# Fitting a nanobody to a helical site on a Sel1 repeat protein

An oily surface next to charged side chains sets a binder two tasks: it must cover the nonpolar atoms closely, yet leave each charge with water or a suitable partner. That was the problem at this site on a Sel1 repeat family protein from unclassified Acidobacteriota, where tryptophan, valines and leucines lay beside a glutamate and a lysine.

Target sequence, possibly one domain of the protein: MPAAEAPGQPSLSGNTSRQKTSLSAPQLWVLVQAGNSNAAAALAELYIKGDGVAQNCTQARLLLLVASEKGNAVAIKRLAELDKTGCPPN

Starting nanobody: DVQLVESGGGVVQPGGSLRLSCVASGYSVRFAISGWYRQAPGKEREKVAHIAQSGYTEYADSAKGRFTISRDESKNTVYLQMNSLRPEDTAAYYCRAITLRDIQEYWGQGTLVTVSS

Modelled complex:
């Protein structure tokens, strides 16, 4: 039973910068369940890298597929790369 | 518990038609991506068609113009209408769902389609 606690700080004061914010897997799952395709792509990256969660290429592929169905360009490209090369070794 | 139960397979002559059904339980097909895959002996499983939550459909080149995927939310069922069947369509056909609530994948146990004269 994995108990991956997110060590990163997910929130930023305001949105004054457009820098990428490192959200934890649980935080991203909430957004995914609300239909956020950018969160789905971000969560897939965590599963590809095994970052804060155990690596799970099947879960990553499913997240990218769902985001791709919504027209998310990042997810479309990433899904093609994943299908071609698989997950990197961790 | 999620279950997918396929039916409608059988033996048919070339040029014939079959309609496969995939009855879902444990989730609503309205909130899933549904698809049909097939696996012929000695071959890898391949996509035949899928239908997105929006209703958008996509088909493998081998299926275009001959097969139609659809869903009936009132019966919680996904269909594959297969027309102009050819011997190379002979395979086990599997229903797959990706549930959108939790982004999980489920497969049926398959239904066998044999196209022979």

All structures and binding outcomes here were computed, and none was measured. Residues are numbered sequentially along each chain, not by an antibody scheme.

At the start, the nanobody's CDR3 loop covered the nonpolar patch, with Ile103 against the target's Trp29, Val32, Leu62, Leu63 and Val66. Binder residues from CDR1 and CDR2 gathered around the target's Glu69. A script chose the replacements, and each candidate was built from and compared with the parent, the best design up to that point.

## 1. E58G + D102T

The binder's Glu58, in CDR2, sat near the like-charged target Glu69, while Asp102 in CDR3 grazed the target's Trp29 and Gln59.

The candidate was a poorer predicted binder, with no reliable pose. Removing a repulsion should help in principle, but glycine may have loosened the backbone. The two effects could not be separated.

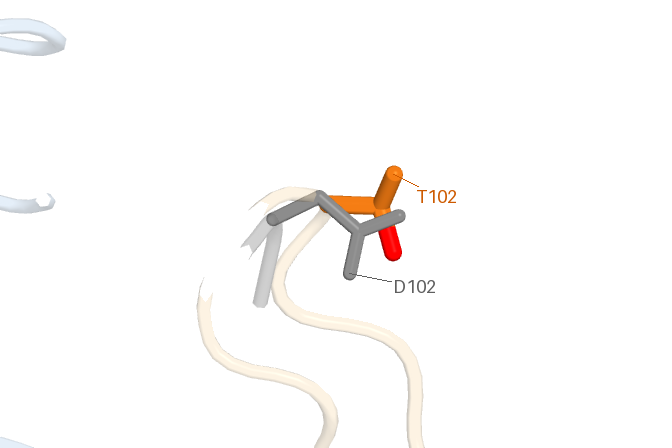
D102T has no target residue near enough to draw; close-ups show old side chains in gray, new ones in orange and target residues in blue. Throughout, dashed lines are the polar contacts of just the one model drawn; the text follows the consensus of the predictions, so the two can differ.

## 2. H50R + I103M

His50 in CDR2 lay against the target's Glu69 and hydrogen-bonded to it. The binder's Ile103 covered the nonpolar patch, its backbone bonded to the target's Gln59.

Predicted binding was far poorer, and no dependable pose emerged. Arginine may have been too long despite its favorable charge, or flexible methionine may have fitted less well than branched isoleucine.

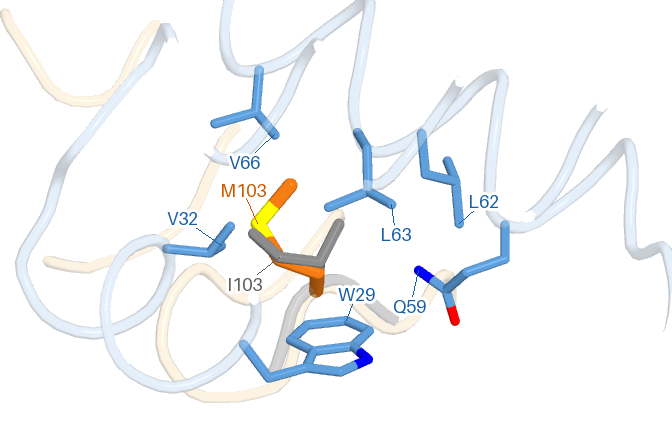
I103M, laid onto the parent's pose, is shown with target Trp29, Val32, Gln59, Leu62, Leu63 and Val66.

## 3. L100D + D102T

In CDR3, Leu100 rested on the target's Val66, and Asp102 lightly touched its Trp29 and Gln59.

This pair gave a better predicted binder and became the parent. Asp100 kept the Val66 contact and formed a salt bridge with the target's Lys70, while Thr102 only brushed Trp29. The binder's Ala52 gained contact with target Glu69, although hydrogen bonds to the target's Gln33 and Gln59 and some packing on its Leu65 disappeared. The new charge pair plausibly outweighed those losses, but Thr102 may have contributed.

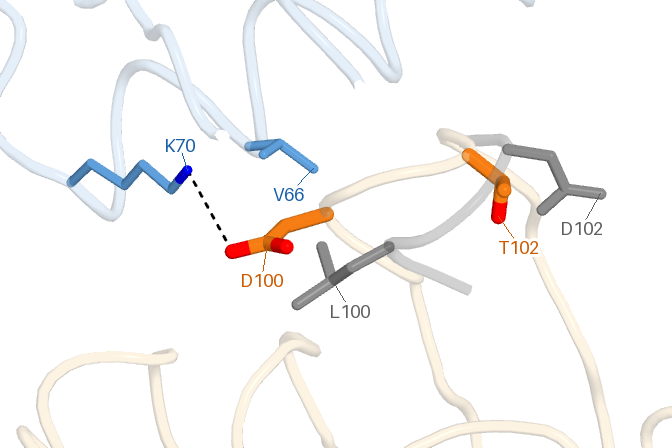
L100D + D102T is shown with target Val66 and Lys70.

## 4. R96N + T102K

Both CDR3 residues were peripheral: Arg96 skimmed the target's Leu62 and Leu65, and Thr102 its Trp29.

The result was a much poorer predicted binder that lacked a credible pose. Such faint contacts did not explain the size of the loss, though moving a positive charge may have disturbed the loop.

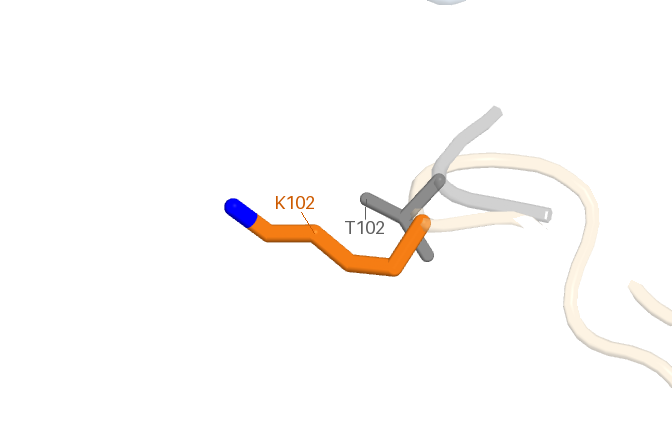
T102K is shown without target residues, none being close enough.

## 5. T99Y + R101H

The binder's Thr99 hardly touched target Val66. Arg101 lay along the target's Gln33, Ala34 and Gly35, near the like charge of Lys70.

Predicted binding fell sharply, and the complex could not be modelled with confidence. Any relief of repulsion was perhaps outweighed by losing arginine's long contact surface or by crowding CDR3 with tyrosine.

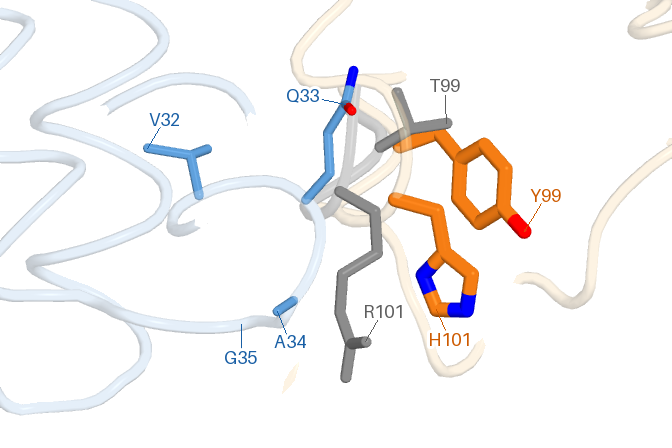
T99Y + R101H is shown with target Val32, Gln33, Ala34 and Gly35.

## 6. I33T + Q53D + T99I

Ile33 in CDR1 contacted the target's Leu65, Val66 and Glu69. Gln53 in CDR2 hydrogen-bonded to the backbone of Val66, which the binder's Thr99 grazed.

A better predicted binder resulted, and all three replacements were carried forward. The pose shifted: Thr33 lay against Glu69, Asp53 formed a salt bridge with target Lys70, and Ile99 had no consistent contact. The binder's framework Lys47 now paired with Glu69, His50 switched its hydrogen bond to that residue's backbone, Ala52 moved onto Lys70, and Glu58 no longer sat close to Glu69. Better charge matching was the likely benefit, though no single replacement could be credited.

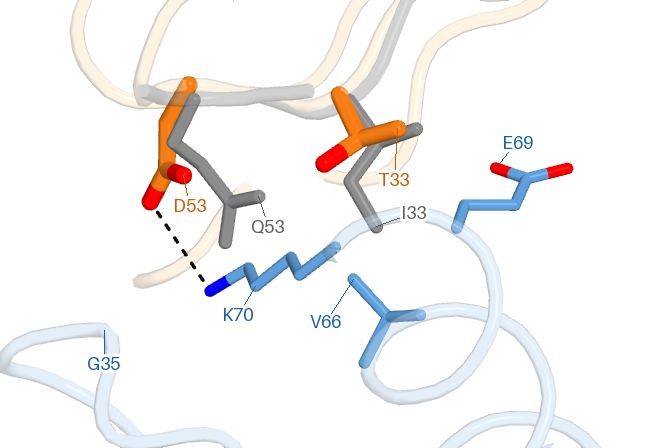
I33T and Q53D are shown with target Gly35, Val66, Glu69 and Lys70, the old binder laid onto the new pose.

## 7. D100K + Q104V

The binder's Asp100 formed a salt bridge with target Lys70, and Gln104 rested on the target's Pro7.

This candidate was a poorer predicted binder. Lys100 only skimmed the target's Val32, Gln33 and Gly35, and Val104 made no lasting contact. The binder's Thr33 traded packing on target Glu69 for a hydrogen bond. A positive charge near Lys70 may have been unfavorable, as may losing the Pro7 contact.

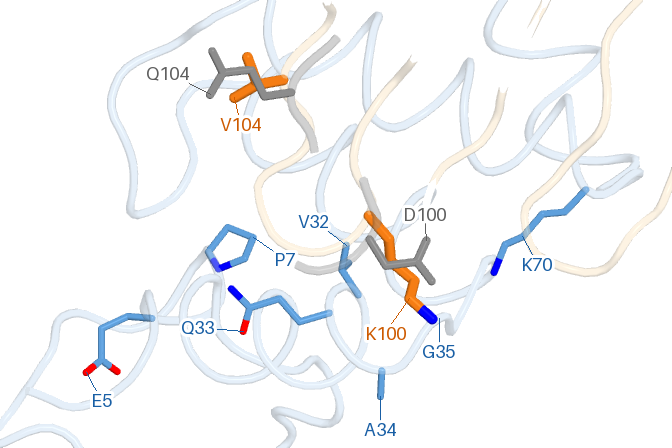
D100K + Q104V is shown with target residues including Pro7, Val32, Gln33, Gly35 and Lys70.

## 8. F31Y + D100L

Phe31 in CDR1 had no regular contact with the target, whereas the binder's Asp100 was paired with target Lys70.

The pair produced a far better predicted binder, which became the parent. Tyr31 also made no steady contact, and the restored Leu100 lightly touched the target's Val32, Gln33, Gly35 and Val66. The binder's Thr33 now packed on Val66 and hydrogen-bonded to target Glu69, and Ile103 regained its backbone bond to target Gln59.

With Asp53 already serving Lys70, a second acid may have become unnecessary, letting leucine seat CDR3 more favorably. An indirect contribution from Tyr31 remained possible. A residue's value can thus depend on the design around it.

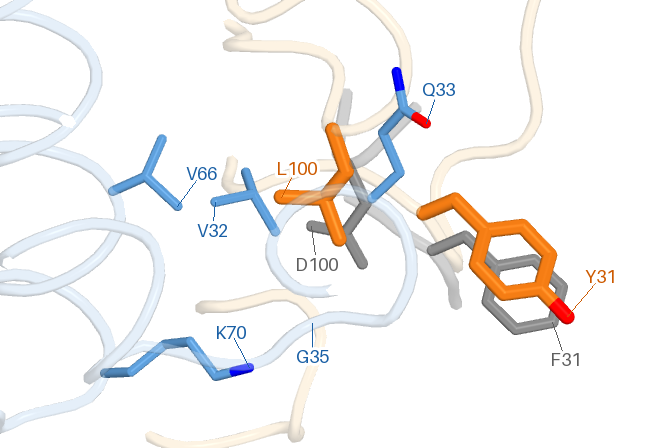
F31Y + D100L is shown with target Val32, Gln33, Gly35, Val66 and Lys70.

## 9. R96H + E105A

In this parent, CDR3's Arg96 formed a salt bridge with target Glu69, and Glu105 lay against target Leu62.

Binding was predicted to be far poorer. His96 merely brushed the target's Leu65, while Ala105 kept the Leu62 contact. The binder's Leu100 settled onto target Val66, but Thr33 left it, and Asp53 lost its packing on target Lys70. The missing salt bridge seemed the likeliest cause, since histidine is shorter and mostly neutral, although Ala105 was not tested alone.

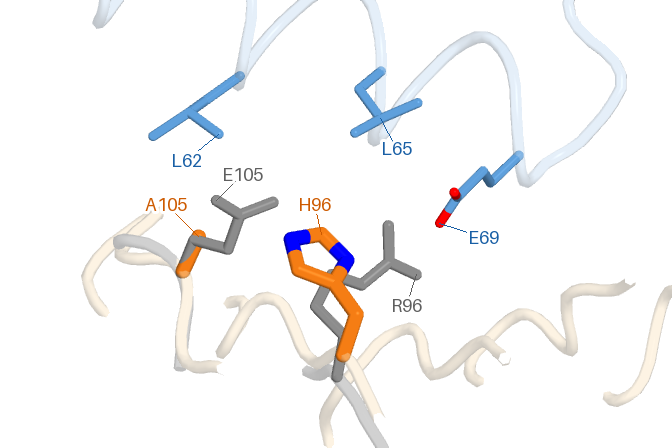
R96H + E105A is shown with target Leu62, Leu65 and Glu69.

## 10. T33I + D53Q

These replacements restored two starting residues. The binder's Thr33 had touched target Val66 and bonded to Glu69, and Asp53 had paired with target Lys70.

The reversion was a much poorer predicted binder with no trustworthy pose. Isoleucine lacks a hydroxyl and glutamine a charge, which suggested that at least one earlier replacement had become important to the shifted pose.

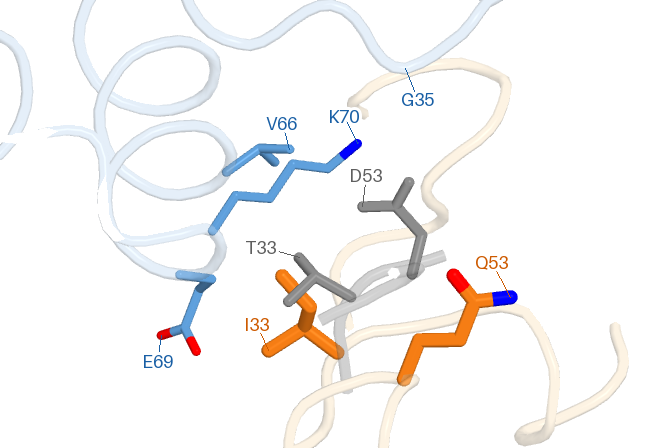
T33I + D53Q is shown with target Gly35, Val66, Glu69 and Lys70.

## 11. H50K + A52D

In CDR2, His50 lay on target Glu69 and hydrogen-bonded to its backbone, while Ala52 sat against target Lys70.

Predicted binding dropped steeply, leaving the pose uncertain. Both new charges looked complementary, but salt bridges also need room and suitable geometry. Aspartate may have crowded alanine's space beside the binder's acidic Asp53. Position 50 had now fared badly with both arginine and lysine, each time alongside another replacement.

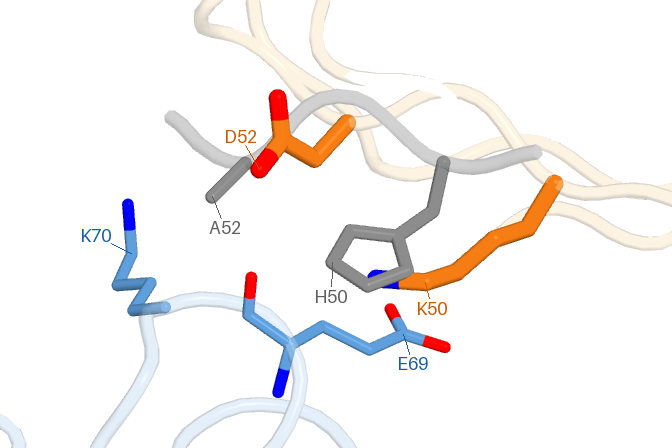
H50K + A52D is shown with target Glu69 and Lys70.

## 12. T33S + Y56W

The binder's Thr33 contacted target Val66 and Glu69. Tyr56 in CDR2 covered the target's Glu69, Lys70 and Gly71.

Predicted binding was essentially unchanged, and the parent was kept. Ser33 retained the hydrogen bond to Glu69 but lost Val66, while Trp56 packed only on Lys70. A smaller hydroxyl side chain and a larger ring were apparently tolerable together.

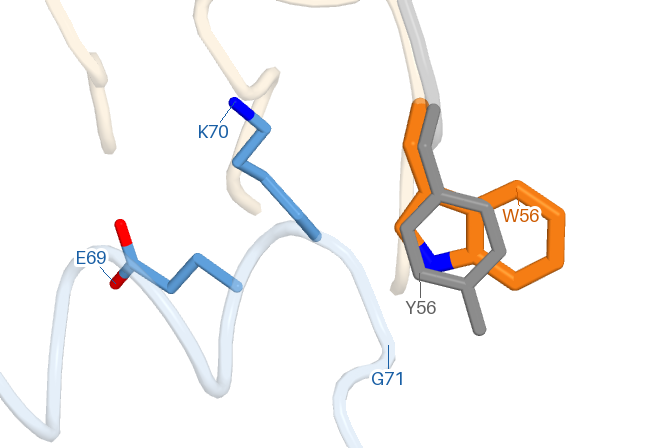
Y56W is shown with target Glu69, Lys70 and Gly71.

## 13. Y56W + L100V

The binder's Tyr56 lay across target Glu69, Lys70 and Gly71, and Leu100 brushed the target's Val32, Gln33, Gly35 and Val66.

This time the candidate was a poorer predicted binder. Trp56 touched its neighbors only faintly, and Val100 grazed just Val32 and Val66. The binder's Ile103 gained Val66 but lost its backbone bond to target Gln59. Since tryptophan had been tolerated beside Ser33, shortening Leu100 was the more likely cause.

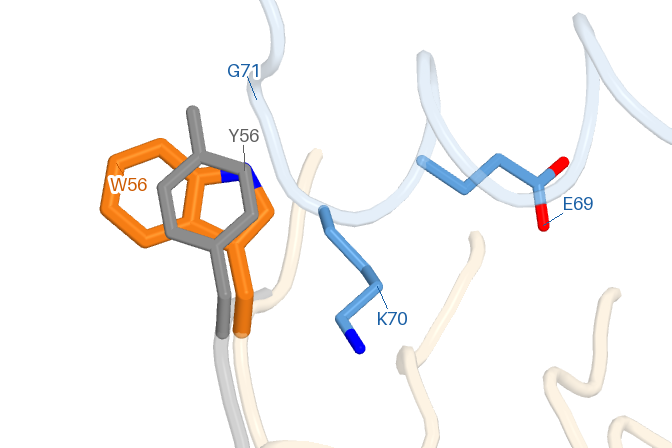
Y56W is shown beside target Glu69, Lys70 and Gly71.

## 14. T33V + T102D

The binder's Thr33 packed on target Val66 and bonded to Glu69, while Thr102 skimmed target Trp29 and Gln59.

The candidate was a comparable predicted binder and did not displace the parent. Val33 lay against Glu69 without a hydrogen bond, Asp102 stayed peripheral, and the binder's Gln104 gained a bond to Gln59. The hydroxyl at position 33 therefore seemed dispensable here, pointing to the loss of Asp53, or isoleucine's bulk, as the trouble in candidate 10.

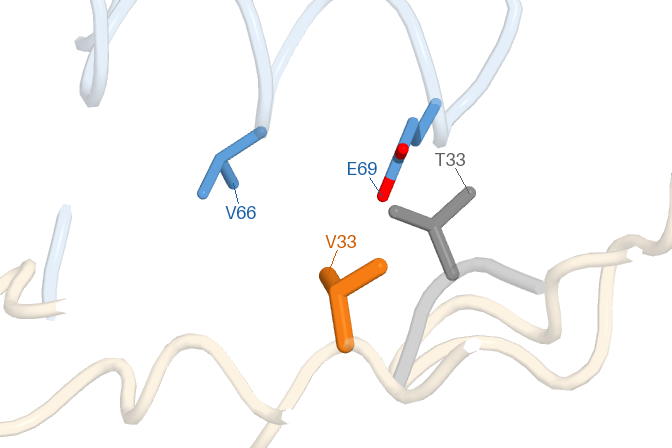
T33V is shown with target Val66 and Glu69.

## 15. I98V + T102I

In CDR3, Ile98 packed against the target's Leu65 and Val66, and Thr102 lightly touched its Trp29 and Gln59.

Predicted binding was poorer. Val98 kept Val66 but no longer packed on Leu65, Ile102 only grazed Trp29, and the binder's Leu100 moved onto Val66. Trimming position 98 probably weakened the nonpolar fit, though a largely exposed isoleucine at 102 may also have been costly.

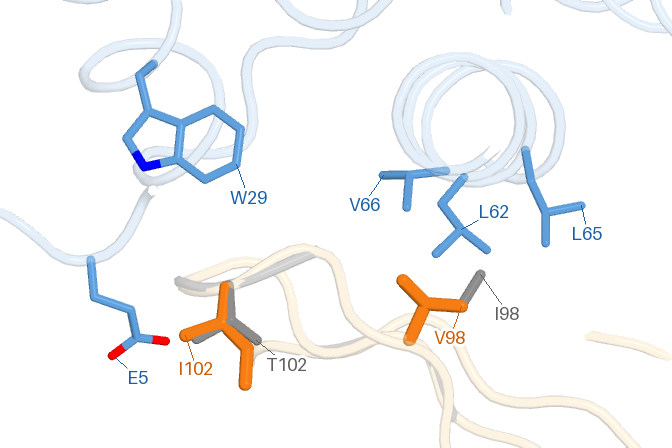
I98V + T102I is shown with target residues including Trp29, Leu62, Leu65 and Val66, the old binder laid onto the new pose.

## 16. Y56R + I98V + L100S

The binder's Tyr56 covered target Glu69, Lys70 and Gly71, Ile98 covered Leu65 and Val66, and Leu100 skirted the nonpolar patch.

The outcome was a far poorer predicted binder with no convincing pose. Two nonpolar side chains shrank while a ring gave way to a positive charge near Lys70. Any of these could have contributed.

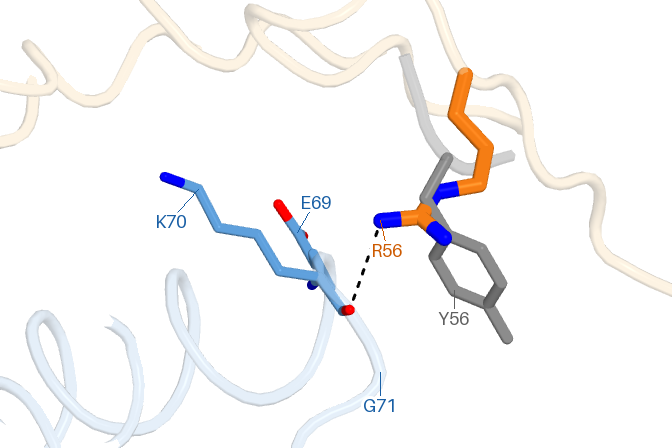
Y56R is shown with target Glu69, Lys70 and Gly71.

## 17. I98V + I103N

The binder's Ile98 rested on target Leu65 and Val66. Ile103 contacted the target's Trp29, Val32, Leu62 and Leu63, with a backbone bond to Gln59.

This too was a far poorer predicted binder, and its placement was unreliable. The drop exceeded that of candidate 15, which shared Val98, casting suspicion on Asn103. An amide among nonpolar side chains would give up water without finding good replacement partners.

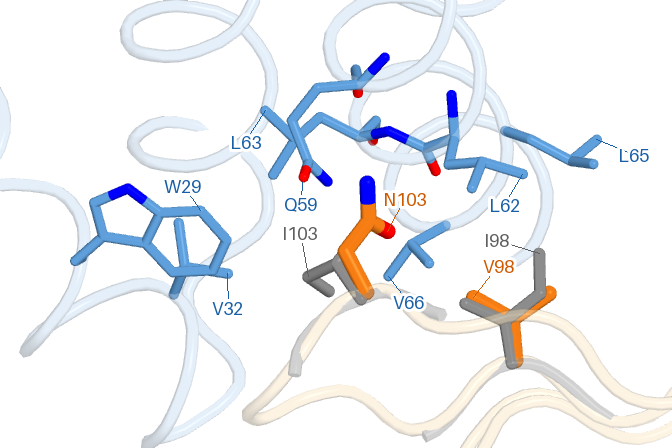
I98V + I103N, laid onto the parent's pose, is shown with target Trp29, Val32, Gln59, Leu62, Leu63, Leu65 and Val66.

## The resulting design

Candidate 8 was the best overall, a far better predicted binder than the start, with a confidently modelled interface. It carried F31Y + I33T + Q53D + T99I + D102T, with position 100 back at leucine.

Final nanobody: DVQLVESGGGVVQPGGSLRLSCVASGYSVRYATSGWYRQAPGKEREKVAHIADSGYTEYADSAKGRFTISRDESKNTVYLQMNSLRPEDTAAYYCRAIILRTIQEYWGQGTLVTVSS

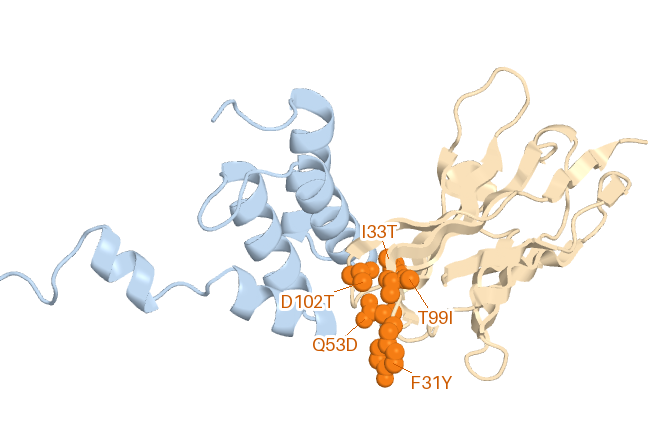
The final complex shows the target in pale blue, the binder in pale orange and side chains that differ from the start as orange spheres.

## What the predictions favor

On the nonpolar patch, the predictions favored isoleucine at binder position 103, against target Trp29, Val32, Leu62 and Leu63, and at 98, against Leu65 and Val66. Leucine suited position 100 once Asp53 was present. Backbone hydrogen bonds from the binder's Arg101 to target Gln33 and Ile103 to target Gln59 bordered this patch, and the binder's Glu105 lay on Leu62.

At the charged end, they favored partners for both charges: the binder's Lys47 and Arg96 for target Glu69, and its Asp53 for target Lys70. Around these sat His50, a small Ala52 and an aromatic residue at 56. Binder position 33 accepted threonine, serine or valine, and 102 threonine or aspartate.

Since replacements always came in groups, the warnings are inferences. The predictions argued against shortening the nonpolar CDR3 side chains or making Ile103 polar, against removing Arg96, Arg101 or Asp53, and against adding charges at 50, 52 or 56 simply because an opposite charge lay nearby.